# Mutating a minibinder against a JAB domain-containing protein

The target is a JAB domain-containing protein from Euryarchaeota.

Target sequence: MIRIDNDLIDFISNAAKNTYPNEFAAFLREDKGIISEVVLSPFSIFGKNSSTISHFSLPIDHTIIGSVHSHPGRNGNPSEGDLNFFSRYGKVHIIVRYPYEQDDYFVYSRSGESLEYEIIWAL

Starting binder sequence: PNEEEYELVEFEVSKEKRLEVVMRISELPGVEAIQFGANFVIVFIPKDDPNKEELVKRVKEIYEEIINQ

In silico complex, binder last:
């Protein structure tokens, strides 16, 4: 079961809305088994083909678990380019589709299989 | 770790201000990356950037402006 912090969901949704119609993209970190942190490059918009931010010395360690990016349309399925990227980086990948609401989040494995997830409310 | 290549500027930040801090700082040319979690933001500025000191100052000014709203 993939566990995602609610504050991170709120941030991603608002970032995607502020970036629309361009794609928002970032790497994800987990802390104590919960995906709760983001690492982004200010000029990183995943174009159609994952201009990845790989290796510009982000803190790549055991806690970098995967990625998130937004789709400006209503398709939450990974493209072929997304699948290629997922296979190379991380174990967990999130796609959030327009209009970036609670039901618009889709979580995928490295191989592109759908994963179940739960939202954690840490107040 | 990447502290050998980057100057790190760290802030404690509330959930309510976090998005604004991140988005405002992300607009600065020369900021390489931003990491954040529940109550913090970390800004990565390349050590070899000729404007590093000015960028650090600008990042801190933006943070202070936002938290004092």
């Amino acid at each position: 079961m993939i566990r995602i912090d609610n504050d991170l969901i709120d941030f991603i949704s608002n970032a995607a809305k502020n970036t629309y119609p361009n794609e928002f993209a970032a790497f994800l970190r987990e802390d104590k088994g919960i995906i709760s942190e983001v690492v982004l490059s200010p000029f990183s918009i995943f174009g159609k083909n994952s201009s990845t931010i790989s290796h510009f010395s982000l803190p790549i360690d055991h806690t970098i678990i995967g990625s998130v990016h937004s789709h400006p349309g209503r398709n939450g399925n990974p493209s072929e380019g997304d699948l290629n990227f997922f296979s190379r980086y991380g174990k967990v990948h999130i796609i959030v589709r327009y209009p970036y609401e609670q039901d618009d989040y889709f979580v995928y494995s490295r191989s592109g299989e759908s994963l179940e997830y739960e939202i954690i409310w840490a107040l | 770790p990447n502290e050998e290549e980057y100057e790190l500027v760290e802030f404690e930040v509330s959930k309510e201000k976090r998005l604004e801090v991140v988005m405002r700082i992300s607009e600065l040319p020369g900021v390489e990356a931003i990491q954040f979690g529940a109550n913090f933001v970390i800004v990565f500025i390349p050590k070899d950037d000729p404007n590093k000191e000015e960028l650090v100052k600008r990042v801190k000014e933006i943070y202070e402006e936002i938290i004092n709203q």

All structures and all effects on binding described here are computed by a model, not measured.

## The binder's first helix, loops and second strand

Step 1 makes R18H in the binder's first helix and is predicted to be neutral. A long, positive side chain becomes a shorter, mostly uncharged ring, but the model cannot place either version reliably on the target. The starting sequence remains the working design.

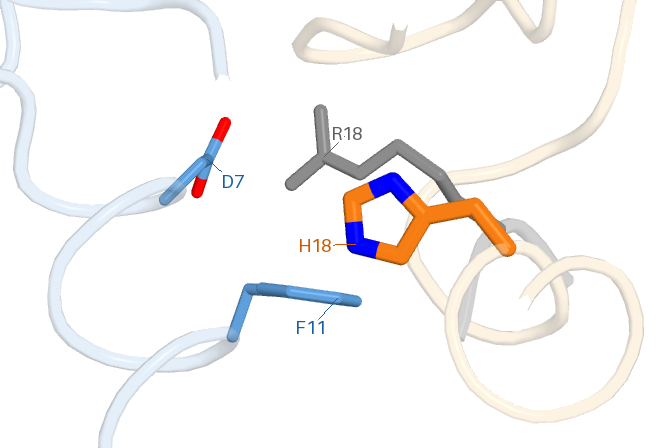
Binder mutation R18H near target D7 and F11, with the old side chain in gray, the new one in orange and target residues in blue. Here and below, any dashes link polar atoms that lie close in one sampled model; the description keeps to bonds found in a majority of the models.

Step 2, N2V in the binder's N-terminal loop, ranks about the same as the working design. Trading a polar amide for a small hydrophobic group leaves the binding mode unsettled, and the mutation is not kept.

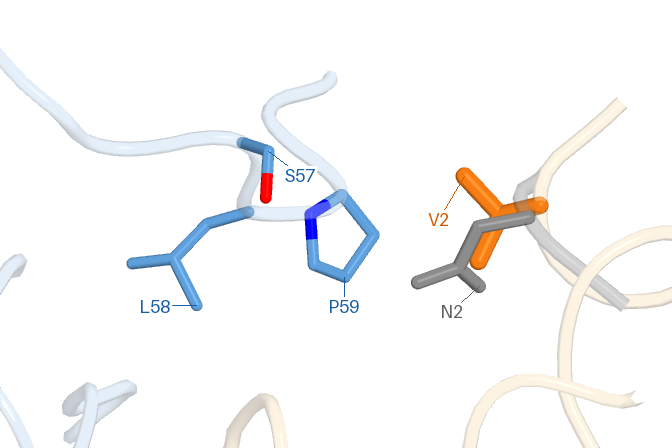
Binder mutation N2V, with target S57, L58 and P59.

In step 3, the binder loop mutation L28I is predicted to be neutral. It only moves the branch point of a hydrophobic side chain, and there is no dependable docking before or after. Leucine stays.

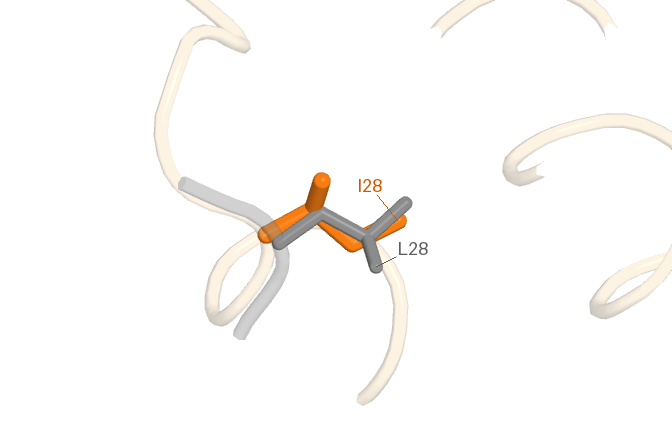
Binder mutation L28I, with no target residue close enough to be drawn.

Step 4 puts E32F in the binder's second strand, and the ranking is essentially unchanged. Even replacing a negative charge with an aromatic ring gives the binder no clear place on the target, so the mutation is set aside.

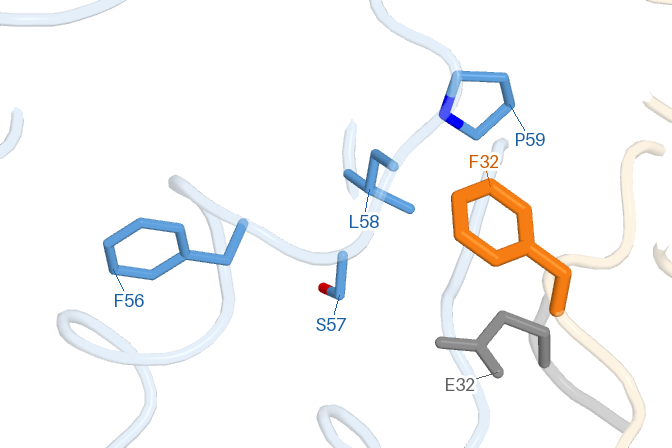
Binder mutation E32F beside target F56, S57, L58 and P59.

## The loop after the binder's second strand

Step 5 introduces A38R in this loop and ranks far better. With alanine the binder has no settled placement, whereas with arginine it docks: binder R38 forms a salt bridge with target D5 and rests against target D7 and L123. A long, positive side chain plausibly suits this acidic patch, offering reach and charge that a methyl group lacks. A38R enters the working design.

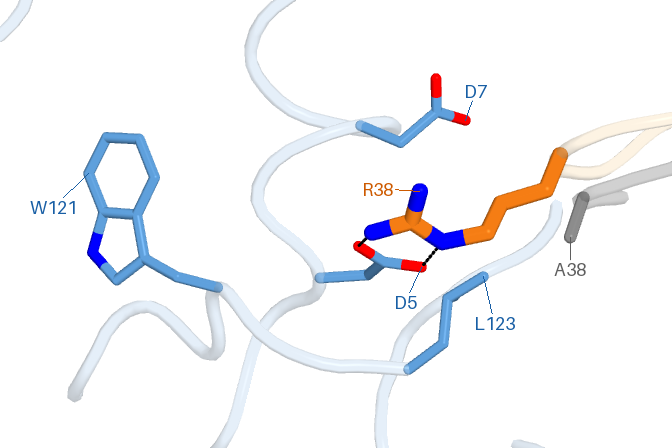
Binder mutation A38R, with target D5, D7, W121 and L123.

Step 6, R38V, is predicted to be strongly deleterious. Valine cannot reproduce the salt bridge to target D5, and the model no longer finds a reliable complex. This suggests that a small hydrophobic group is a poor substitute for the charge pair. Binder R38 is retained.

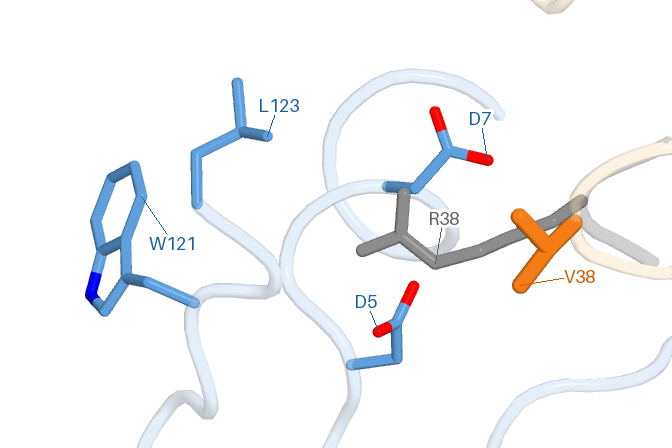
Binder mutation R38V, with target D5, D7, W121 and L123.

## The strand pairing and its flanking loops

Step 7 makes I34A in the binder's second strand, which ranks far worse. In the working design, binder I34 shares a backbone hydrogen bond with target L40, and with alanine the placement becomes uncertain. Alanine has the same backbone groups, so that contact alone does not explain the loss. One possibility is that isoleucine, whose branching near the backbone favors a strand, helps hold this segment in shape for pairing. The mutation is dropped.

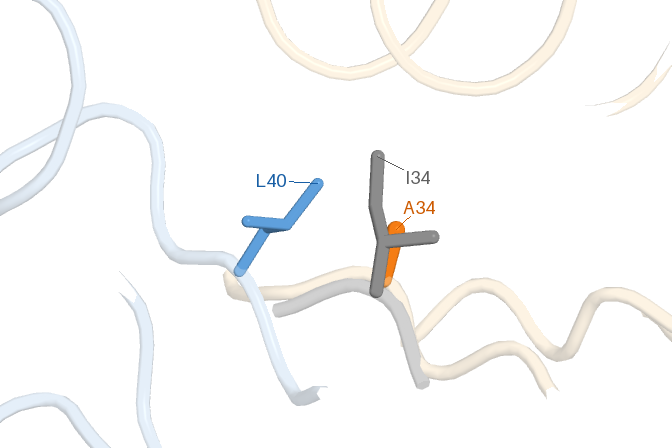
Binder mutation I34A next to target L40.

Step 8, F36Y on the same strand, is predicted to be highly deleterious. Binder F36 lies against target F11, V38 and L40, and its backbone hydrogen-bonds to target V38. Tyrosine adds only a hydroxyl, yet no dependable docking remains. These hydrophobic surroundings may offer neither room nor a polar partner for the extra group. The working design is unchanged.

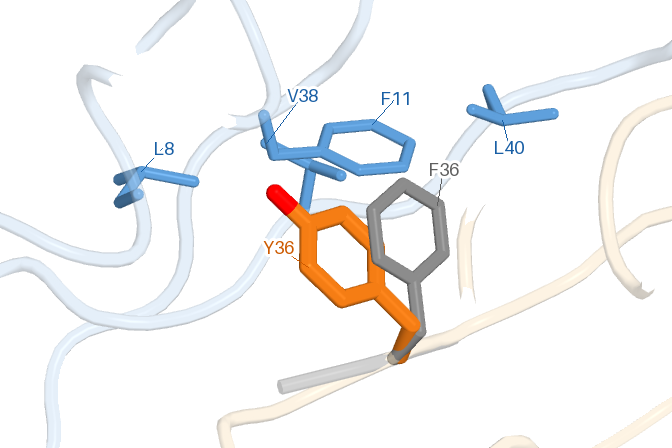
Binder mutation F36Y among target L8, F11, V38 and L40.

With I34W in step 9, the binder ranks worse. Tryptophan preserves the backbone hydrogen bond to target L40 and adds packing against target L40, S41 and P42, but elsewhere binder K15 loses its salt bridge to target D10. The large ring may shift how the binder sits, so that extra local contact brings no net gain. Isoleucine, which outranks both a smaller and a larger replacement, stays.

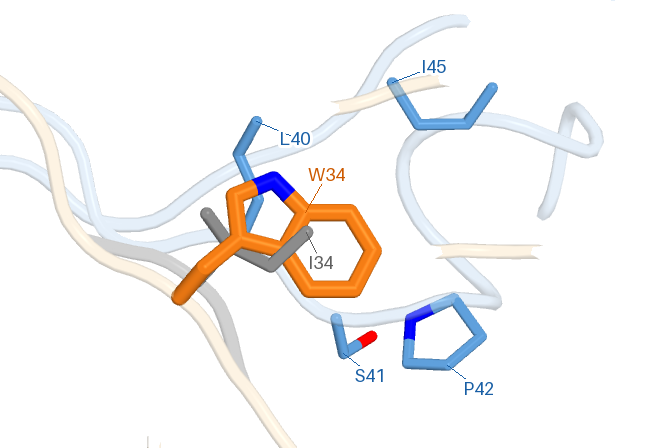
Binder mutation I34W, with target L40, S41, P42 and I45.

Step 10 tries R38S in the binder loop and ranks far worse. The salt bridge to target D5 and the packing against target D7 and L123 give way to an undefined binding mode. Serine is polar but short and uncharged, so polarity alone appears insufficient here. Arginine is kept.

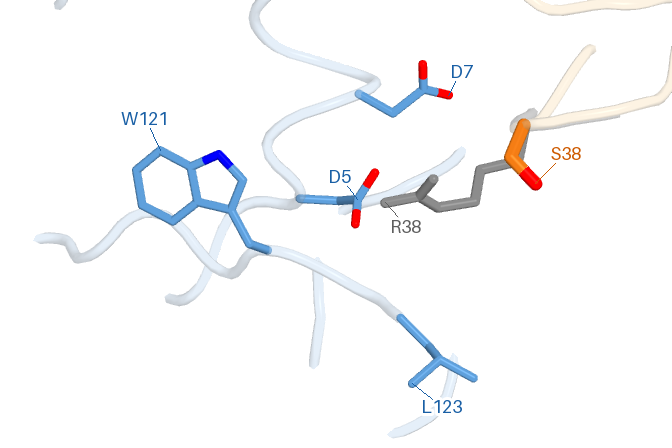
Binder mutation R38S near target D5, D7, W121 and L123.

In step 11, V31L in the loop before the binder's second strand is predicted to be neutral. Both valine and leucine only graze target P42. Binder Y6 and F44 lose their packing against target P59 with little effect on the ranking, which suggests that those contacts are secondary. The working design keeps valine.

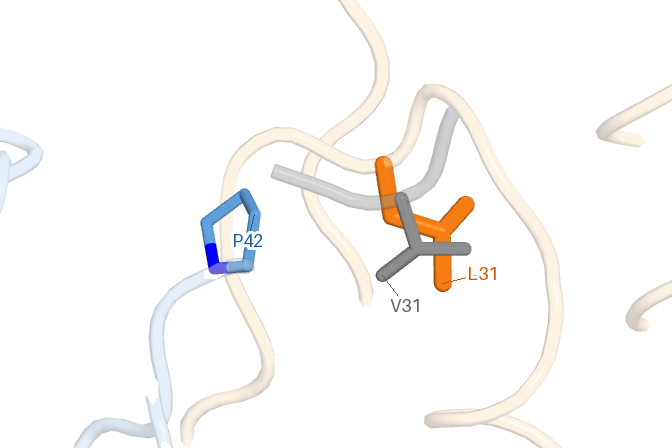
Binder mutation V31L beside target P42.

Step 12 places F36W in the binder's second strand, with a strongly deleterious predicted effect. Where phenylalanine fits against target F11, V38 and L40, tryptophan leaves the model unable to seat the binder with confidence. Tyrosine and tryptophan both add bulk and a polar group, and either feature could be the problem at this hydrophobic site. The mutation is discarded.

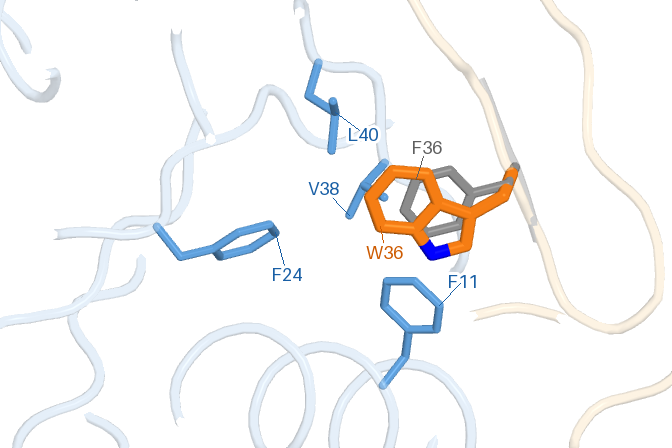
Binder mutation F36W among target F11, F24, V38 and L40.

Step 13, Q35G in the same strand, ranks far worse. Binder Q35 hydrogen-bonds to target E37 and leans on target V39, while the glycine variant has no reliable placement. Glycine removes the side chain and also makes the backbone more flexible, right between the binder residues that pair with the target's strand. This step cannot separate the two effects. Glutamine stays.

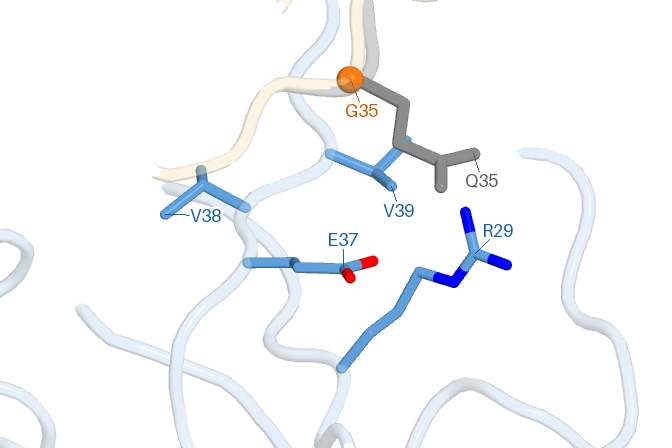
Binder mutation Q35G, with target R29, E37, V38 and V39.

## The target's F11 surface and neighboring acidic patch

Step 14 makes L19V in the binder's first helix and is predicted to be deleterious. Leucine reaches F11, N14 and A15 on a target helix, whereas the shorter valine holds no consistent contact with the target. Binder K15 gains a salt bridge to target D7, but this apparently does not make up for the lost packing. Leucine's extra reach seems to matter, and it is retained.

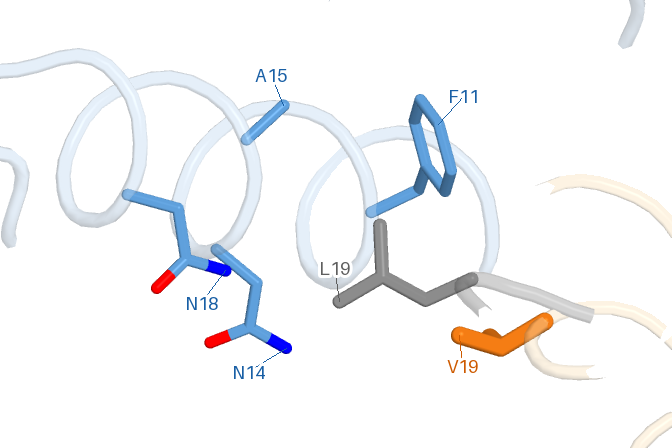
Binder mutation L19V, with target F11, N14, A15 and N18.

In step 15, the binder loop mutation R38W ranks far worse. Tryptophan is large but has no positive charge to pair with target D5, and the complex is no longer well defined. Together with the alanine, valine and serine variants, this points to arginine's charge and flexible reach as more useful than size alone. The working design keeps R38.

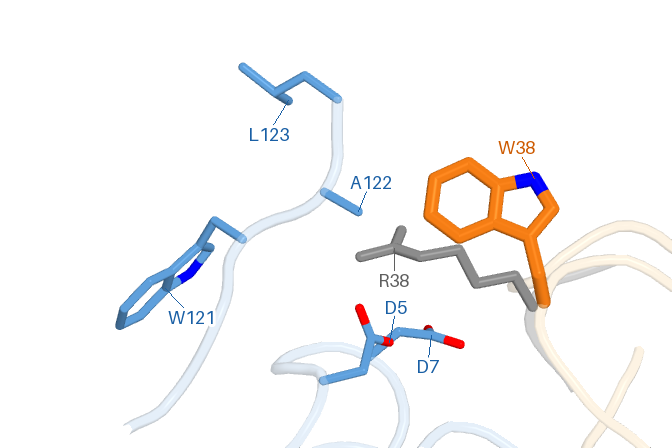
Binder mutation R38W, with target D5, D7, W121, A122 and L123.

Step 16, F36V in the binder's second strand, is predicted to be strongly beneficial. Valine keeps the packing against target F11 and V38 and the backbone hydrogen bond to target V38. It gives up contact with target L40, which binder V22 in the first helix now touches. The salt bridge from binder K15 to target D10 is lost, so that bridge is evidently not required for a good ranking.

A reasonable inference is that the smaller side chain lets helix and strand settle together against the target, while valine's preference for strands supports the pairing. A crowded site would also account for the tyrosine and tryptophan results. F36V joins A38R in the working design.

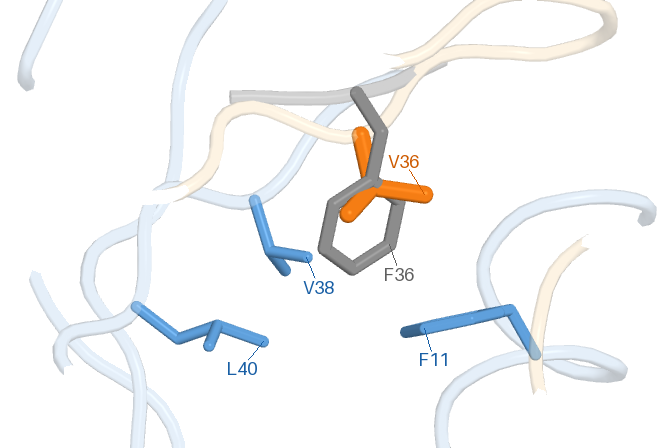
Binder mutation F36V among target F11, V38 and L40.

Step 17 applies R38V to the working design that now carries V36, and it ranks worse. Valine still touches target D7, and binder K15 gains packing against that same residue, but the salt bridge to target D5 is gone. In step 6 this mutation leaves no reliable complex, whereas here the binder stays docked and the penalty is smaller. The improved hydrophobic fit may make the interface less dependent on the charge pair. Arginine is retained.

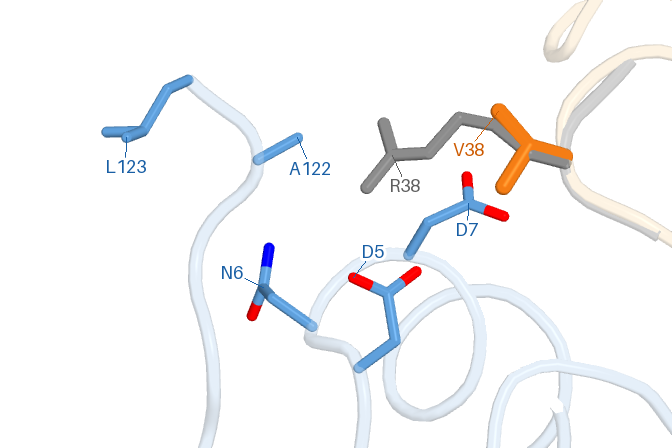
Binder mutation R38V, with target D5, N6, D7, A122 and L123.

## The interface as a whole

The best design overall is the one from step 16. It carries A38R and F36V, ranks far better than the start and has a confidently predicted interface.

Final binder sequence: PNEEEYELVEFEVSKEKRLEVVMRISELPGVEAIQVGRNFVIVFIPKDDPNKEELVKRVKEIYEEIINQ

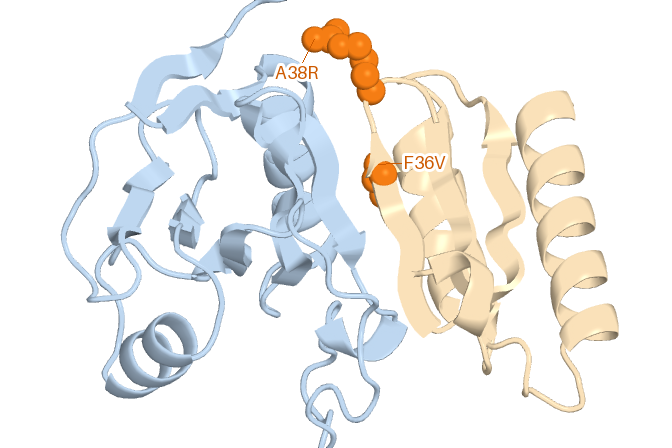
The whole final complex, with the target in pale blue, the binder in pale orange and the side chains that differ from the start as orange spheres.

The predictions favor a binder that lays a strand alongside the target's own, with backbone hydrogen bonds from binder positions 34 and 36 to target L40 and V38, respectively. Of the residues tried, compact, branched hydrophobic ones do best there: isoleucine at 34 and valine at 36. Between them, binder Q35 supplies a polar partner for target E37 and covers target V39. Just past the strand, binder position 38 favors the long, positive side chain of arginine, paired with target D5.

The binder's first helix completes the modelled interface. Position 19 favors a hydrophobic side chain long enough to reach target F11, N14 and A15. Binder V22 meets target F11 and L40, binder M23 meets target I45, and binder K15 and R18 form salt bridges with target D7, although no step tests these residues in a docked design. Contacts with target P59 appear to matter less.

The predictions disfavor aromatic bulk at binder position 36, alanine or tryptophan at 34, glycine at 35, shortening to valine at 19, and every uncharged residue tried at 38. Overall, they favor a well-formed strand, hydrophobic side chains sized to the space around target F11 and L40, and a positive charge within reach of target D5.